# Side-chain changes in a nanobody against an acyl carrier protein

The target was an acyl carrier protein from Streptosporangiaceae, or possibly one domain of it. Its site comprised two helical stretches and the loop between them, mixing aliphatic side chains with many acidic ones.

Target sequence: MNTAVHPKIAAILRRIGQLPESTEITPGQKLQDDLGIDSLKLIDVVVNVEEELGVVLDDEDIHGFGTVGDIDRYVAGLTGS

Starting nanobody (VHH) sequence: QVKLEESGGGSVQAGGSLRLSCAASGHYDSNAIMGWFRQVPGKEREGVARILTGNGRTWYADSVRDRFTISQDNAKNTVYLQMNSLKLEDTAIYYCTLLFVDPNRPGGLVTVWGQGTQVTVSS

Predicted complex (target, then binder):
Amino acid sequence: MNTAVHPKIAAILRRIGQLPESTEITPGQKLQDDLGIDSLKLIDVVVNVEEELGVVLDDEDIHGFGTVGDIDRYVAGLTGS
Amino acid sequence: QVKLEESGGGSVQAGGSLRLSCAASGHYDSNAIMGWFRQVPGKEREGVARILTGNGRTWYADSVRDRFTISQDNAKNTVYLQMNSLKLEDTAIYYCTLLFVDPNRPGGLVTVWGQGTQVTVSS
Repeated sequence: MNTAVHPKIAAILRRIGQLPESTEITPGQKLQDDLGIDSLKLIDVVVNVEEELGVVLDDEDIHGFGTVGDIDRYVAGLTGS
Repeated sequence: QVKLEESGGGSVQAGGSLRLSCAASGHYDSNAIMGWFRQVPGKEREGVARILTGNGRTWYADSVRDRFTISQDNAKNTVYLQMNSLKLEDTAIYYCTLLFVDPNRPGGLVTVWGQGTQVTVSS
């Protein structure tokens, strides 16, 4: 589960979290505690992921997103199921 | 308490148009996502159209792009889905959703679902 995060997801997280482009994004990082992505910013992440990756995240499943890996695995399941 | 009131469904022949409405009541942060999902019984539900109410950004499922338009009237906390050039495959139950941060719950992300509106397209 330590595979690289989808490059587009990593870029979105850096942009929304206002993190340097050099920031390493790994699956184990906590969205709020490690990246500063609170619930308001998570809404922006969702919009950008849906637009850039061409997917729609089920609103009930978004509630379970606590780590980077939660988003990455969820999106991978939608595109590679 | 946030609630959604849906309207506008019904039956139409292929090629026709329908307009769905979804009015939100209650208090919520303006940076919220509203939109529609649809579901054919026995199938997975799918996203149709979304709008970020704070700035009006929209996006659509590929299957409805160029035929459906989502819009909002922020004064009424209402979003609309204009469905044109309807096809048989657009037949489904359409659910309005609202995803927002509840100001009474620190860090609380909340989803509200409408009751569902049947849209039926016939040949």

All structures and outcomes were computed, and none was measured experimentally. Numbering is sequential along each chain and follows no antibody scheme. Each mutant was made from, and compared with, the best design so far, termed the working design.

## L99Y

L99Y was predicted to bind far more loosely than the starting design and was discarded. In CDR3, Leu99 had rested against the target's Asp59, whereas the mutant could not be placed reliably. A rigid, hydroxyl-bearing ring may have been difficult to accommodate there.

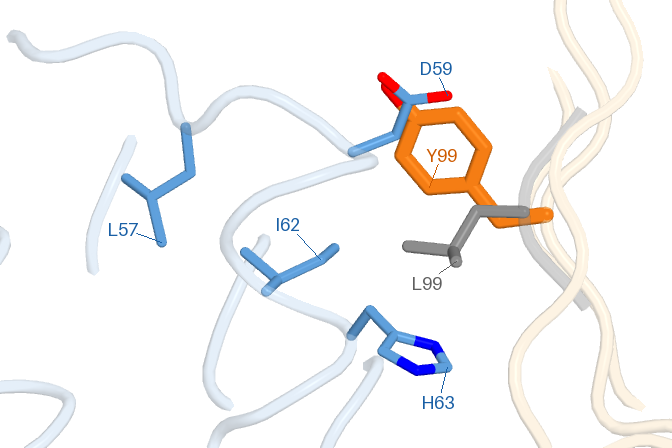
L99Y, with the old side chain in gray, the new one in orange, and target residues Leu57, Asp59, Ile62 and His63 in blue. Only one of the repeated predictions is pictured each time, with dashes for its possible hydrogen bonds; only those that persist from model to model count as bonds in the text.

## I33L

The predicted binding outlook for I33L was positive, and it became the working design. In CDR1, Ile33 had touched the target's Ile43, Val46 and Val47; leucine touched only Val47. The binder's Arg50 gained a hydrogen bond to the backbone of target Leu57, while its Leu109 lost one to target His63. Moving the side-chain branch may have let the nanobody settle differently on this hydrophobic patch.

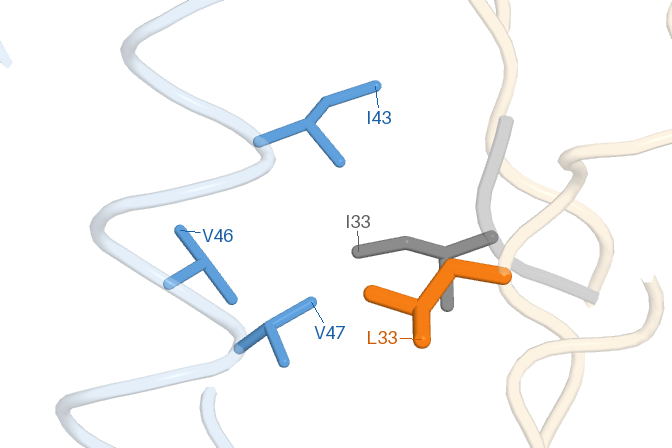
I33L beside target Ile43, Val46 and Val47.

## F100P

According to the model, F100P moved binding downward, and it was rejected. Phe100 had only grazed the target's Ile43, and proline made no lasting contact. However, the binder's Thr97 and Gly107 lost hydrogen bonds to target Asp59 and Ser39, and its Val101 left target Leu40. Proline's constrained backbone probably reshaped CDR3.

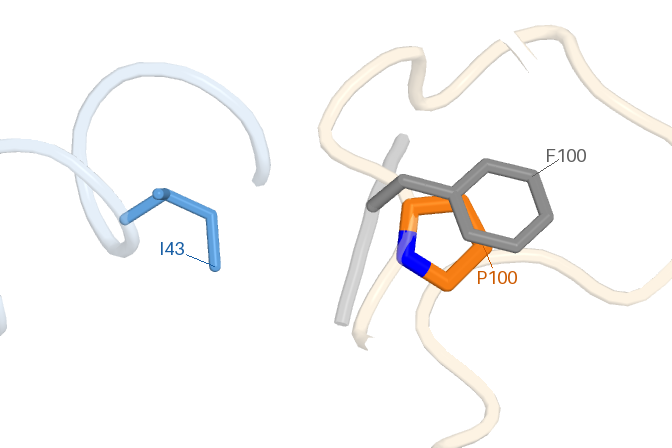
F100P near target Ile43.

## L33F, R50Y and G107A

The computed effect of L33F, R50Y and G107A was strongly unfavorable, and none was retained. Leu33 had contacted the target's Val47, and the Gly107 backbone had bonded to its Ser39. In CDR2, Arg50 had formed salt bridges with target Glu50 and Asp59, which tyrosine cannot do. Lost charge was a plausible cause, but no dependable complex emerged and the changes could not be separated.

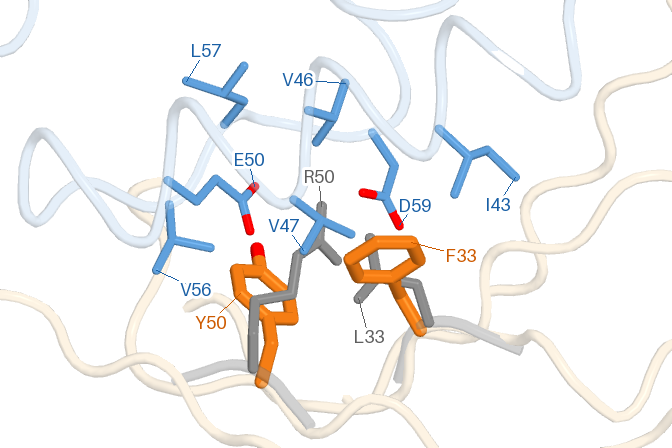
R50Y and L33F laid onto the earlier design's pose, near target Ile43, Val47, Glu50 and Asp59.

## T97N, G108S and T111V

Together, T97N, G108S and T111V were predicted to bind much more loosely, so the working design stood. Thr97 and Thr111 had hydrogen-bonded to the target's Asp59 and His63, respectively, while Gly108 had brushed its Ser39. The mutant's placement was uncertain. Valine resembles threonine but lacks its hydroxyl, which may have mattered on this polar surface.

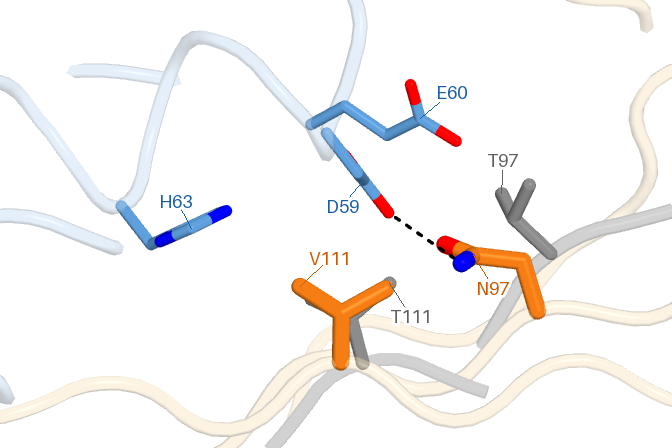
T111V and T97N beside target Asp59, Glu60 and His63.

## G108L, L109G and T111I

For G108L, L109G and T111I, the modelled outlook was sharply negative, and the mutant was dropped. No credible binding arrangement was found. Glycine removed the side chain with which Leu109 had covered the target's Ser39 and Ile43, isoleucine removed the hydroxyl of Thr111, and leucine added bulk at 108. Any of these could have contributed.

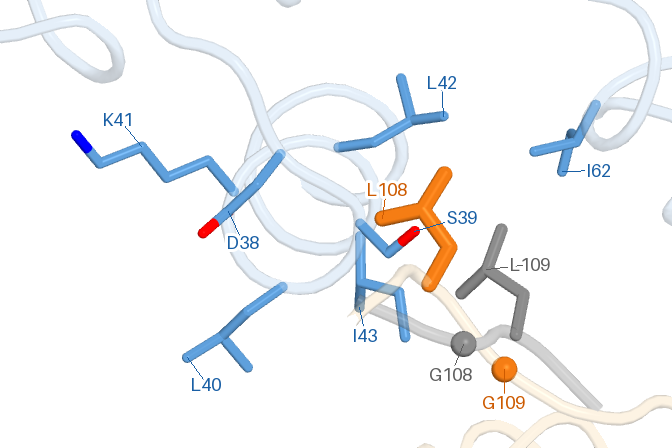
G108L and L109G laid onto the earlier design's pose, near target Ser39, Leu40, Leu42 and Ile43.

## W59P

In the model, binding moved upward with W59P, which joined I33L in the working design. In CDR2, Trp59 had lain against the target's Val47, Glu50 and Glu51 and hydrogen-bonded to Glu50. Proline kept only the packing against the glutamates. Elsewhere, the binder's Leu33 reached target Ile43, its Arg57 reached Val47, and its Asp62 formed a backbone-to-backbone hydrogen bond with Gly54. Removing the large indole may have allowed a closer approach.

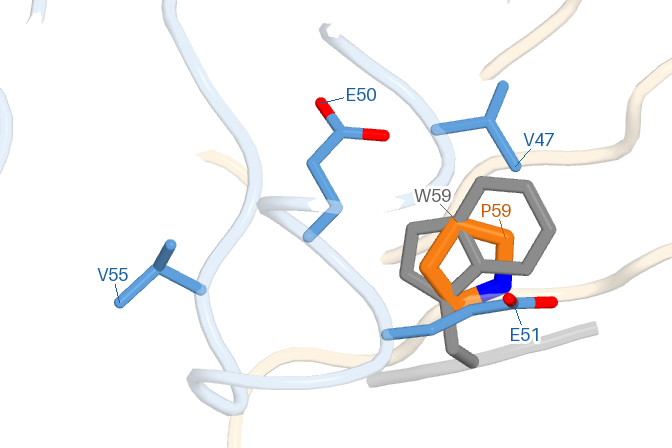
W59P beside target Val47, Glu50 and Glu51.

## V110I

V110I had no appreciable computed effect on binding and was not adopted. Both side chains merely skimmed the target's His63, so the additional carbon apparently found nothing useful to bury.

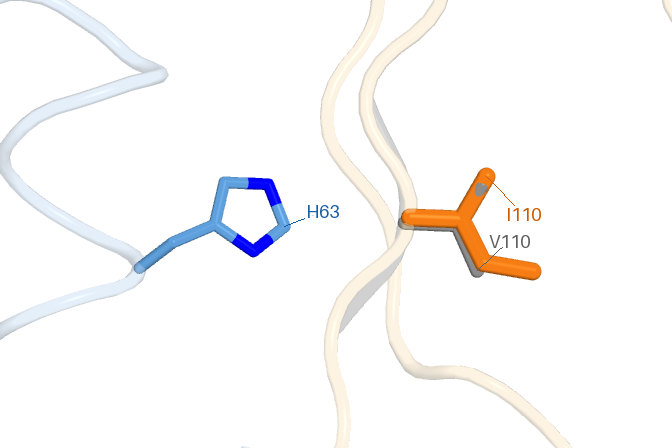
V110I near target His63.

## R50M

R50M was predicted to be far looser than the working design and was discarded. Arg50 had paired with the target's Glu50 and Asp59, bonded to its Leu57 backbone, and lain against its Val56. Methionine is long and flexible but has neither the charge nor the hydrogen-bond donors, and the mutant could not be positioned reliably. This single change suggested that arginine's polar end anchored the interface.

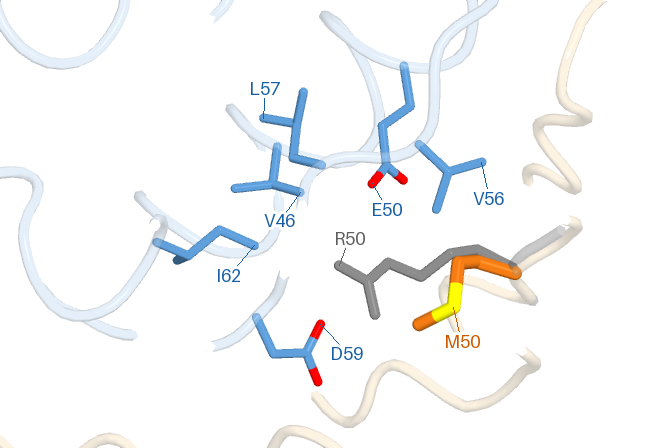
R50M laid onto the earlier design's pose, near target Glu50, Val56, Leu57 and Asp59.

## P59H, L109N and T111Y

The predicted outlook for P59H, L109N and T111Y was strongly negative, and none was carried forward. Histidine restored bulk beside the target's Glu50 and Glu51, asparagine replaced a hydrophobic contact with its Ile43, and tyrosine displaced the small hydrogen-bonding partner of its His63. Without a trustworthy complex, the individual contributions remained unknown.

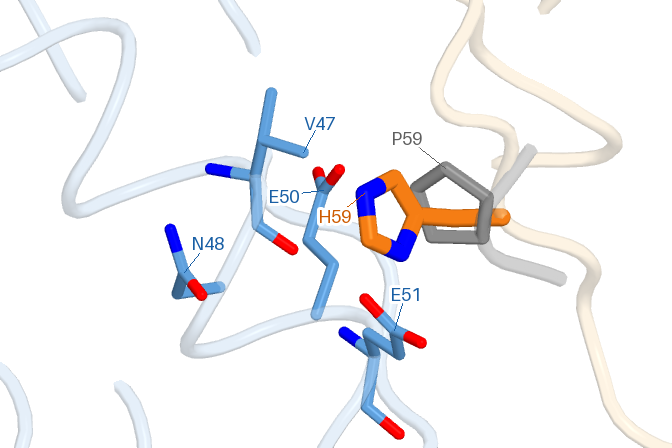
P59H beside target Val47, Asn48, Glu50 and Glu51.

## V110P

Modelled binding declined with V110P, and valine was kept. Proline made the same marginal contact with the target's His63, so the contacts did not explain the result. It may have strained the backbone between the binder's Leu109 and Thr111.

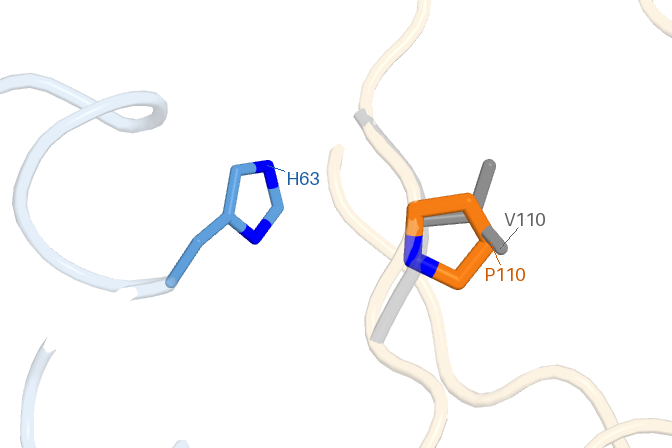
V110P near target His63.

## R57F, L99F and G108A

R57F, L99F and G108A had an unfavorable computed effect and were rejected. Phe57 still touched the target's Val47 but lacked arginine's hydrogen bond to Asn48 and salt bridge to Glu51. Where Leu99 had touched target Ile62, Phe99 also reached Ile43, Asp59 and His63. Ala108 lost a faint contact with target Ser39, and the binder's Arg50 ceased packing against target Glu50. The broader packing at 99 may have been outweighed by the polar losses at 57.

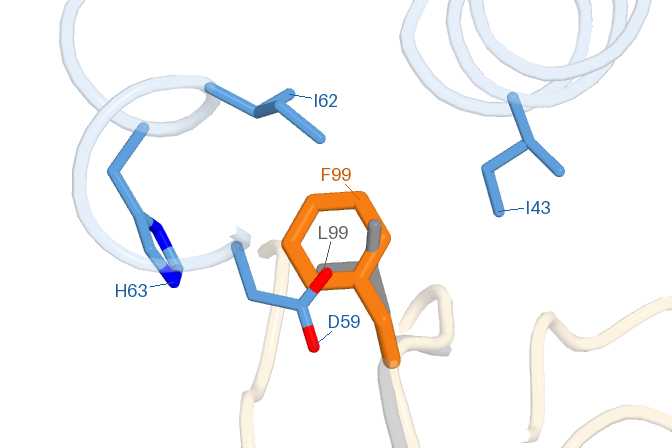
L99F among target Ile43, Asp59, Ile62 and His63.

## R50K, R57Y and L109Q

The mutant carrying R50K, R57Y and L109Q was predicted to bind far more loosely and was set aside. Lys50 reproduced arginine's contacts. Tyr57 exchanged the salt bridge to target Glu51 and the bond to Asn48 for backbone hydrogen bonds with Val47 and Glu51. Gln109 bonded to the target's Ser39 backbone but left its Ile43, as did the binder's Leu33. The new hydrogen bonds seemed a poor substitute for charge pairing and hydrophobic cover, although no change was isolated.

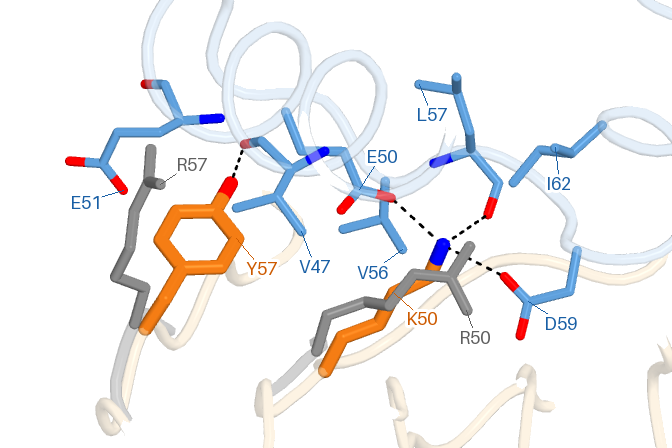
R50K and R57Y beside target Val47, Glu50, Glu51 and Asp59.

## G107L

The modelled outlook for G107L was neutral, and glycine stayed. Both residues bonded to the target's Ser39 through the backbone, which probably explained why the side chain mattered little. This also made G107A a less likely cause of the earlier decline alongside L33F and R50Y.

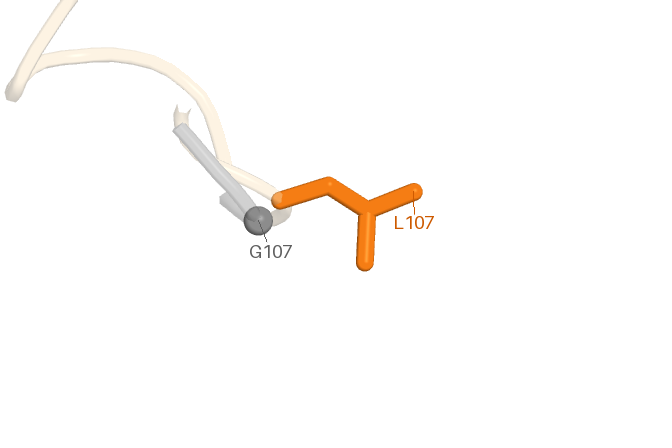
G107L, with no target residue close enough to be drawn.

## N31H, L99M and V110A

According to the model, N31H, L99M and V110A raised binding, and all three entered the working design. In CDR1, Asn31 had scarcely reached the target's Ile43 and Asp44. Histidine packed against Leu40 and Ile43 and hydrogen-bonded to Asp44 and the Leu40 backbone, its polar ring seemingly suited to this mixed surface. Met99 extended beyond target Ile62 to Asp59 and His63, while Ala110 remained peripheral. The binder's Thr111 replaced Thr97 in bonding to target Asp59, and its Gly107 lost the bond to Ser39. This mutant alone could not apportion the gain.

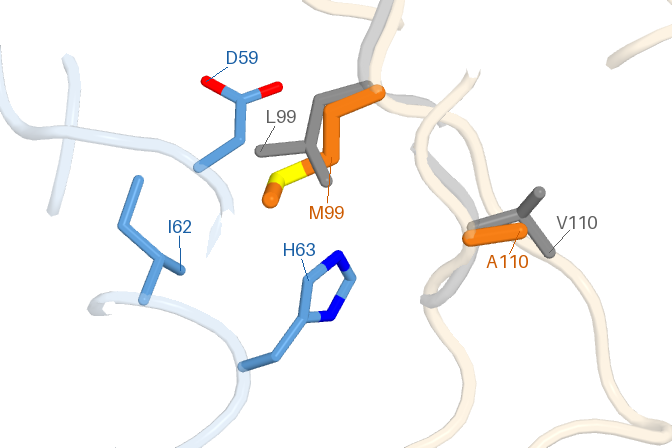
L99M and V110A near target Asp59, Ile62 and His63.

## N55D, N104D and G108E

The computed effect of N55D, N104D and G108E was unfavorable, and they were discarded. Positions 55 and 104 had no persistent target contact before or after, and 108 still only brushed the target's Ser39. The binder's Thr97 and Gly107 regained their hydrogen bonds, but its His31 and Asp62 lost theirs to the backbone of target Leu40 and Gly54. The acidic target may have repelled the added negative charge.

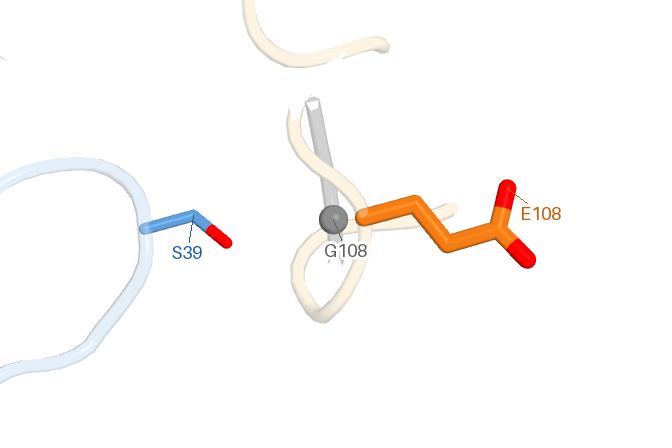
G108E near target Ser39.

## M99L

The reversion M99L was predicted to be indistinguishable from the working design, which kept methionine. Leucine retained contact with the target's Asp59 and Ile62 but not His63, and the binder's Gly107 bonded to target Ser39 again. The earlier gain therefore probably owed more to N31H or V110A, with the contacts pointing to histidine.

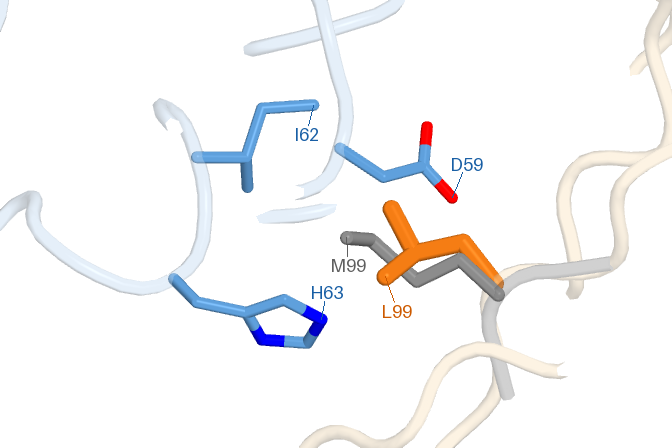
M99L beside target Asp59, Ile62 and His63.

## G108E

For G108E alone, the predicted outlook was negative, and it was rejected. Glutamate, like glycine, hardly touched the target's Ser39, and the binder's Thr97 and Gly107 recovered their hydrogen bonds, so the contacts did not account for the decline. Charge repulsion or the loss of glycine's flexibility may have been responsible.

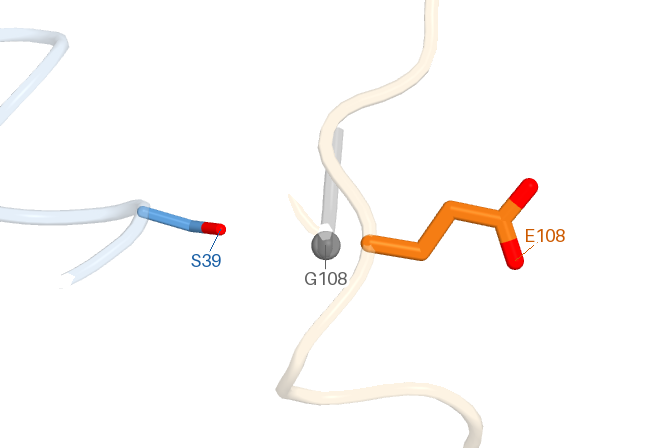
G108E beside target Ser39.

## P103E

In the model, P103E moved binding neither up nor down, and it was not adopted. Neither residue contacted the target consistently. Added negative charge thus appeared tolerable at this more remote part of CDR3.

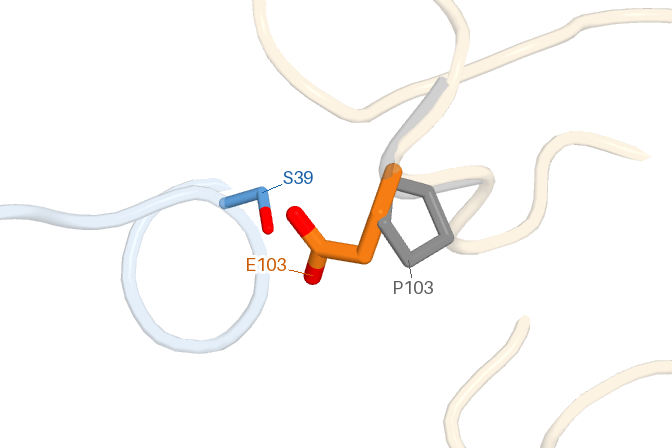
P103E with target Ser39.

## The design carrying N31H, I33L, W59P, L99M and V110A

The best design combined these five changes. It was predicted to bind far better than the starting nanobody, and its interface was modelled with confidence.

Final sequence: QVKLEESGGGSVQAGGSLRLSCAASGHYDSHALMGWFRQVPGKEREGVARILTGNGRTPYADSVRDRFTISQDNAKNTVYLQMNSLKLEDTAIYYCTLMFVDPNRPGGLATVWGQGTQVTVSS

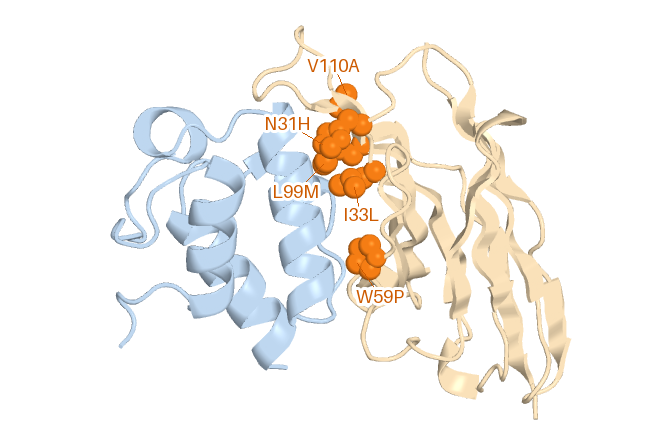
The final complex, with the target in pale blue, the binder in pale orange, and side chains differing from the start as orange spheres.

The predictions favored positive charge facing the target's acidic residues. The clearest case was binder Arg50, bridging target Glu50 and Asp59, followed by Arg57 against Glu51. In the framework, Arg45 paired with target Asp58, Phe37 covered Val56 and Leu57, and Trp113 bonded to Glu60, although these three were never varied.

Hydrophobic parts of the target were best matched by aliphatic side chains: leucine at binder positions 33 and 109 around target Ile43, and leucine or methionine at 99 against Ile62. The favored design also had histidine at 31 by target Leu40 and Asp44, compact proline at 59, and threonine at 111 bonding to target Asp59 and His63, though the evidence at 31, 109 and 111 came from combined changes.

The predictions argued against removing the charge at binder position 50, and against tyrosine at 99, proline at 100 or 110, and glutamate at 108. Aromatic replacements for Arg57 appeared only in mutants predicted to be weaker, and additional contacts alone did not assure a better design.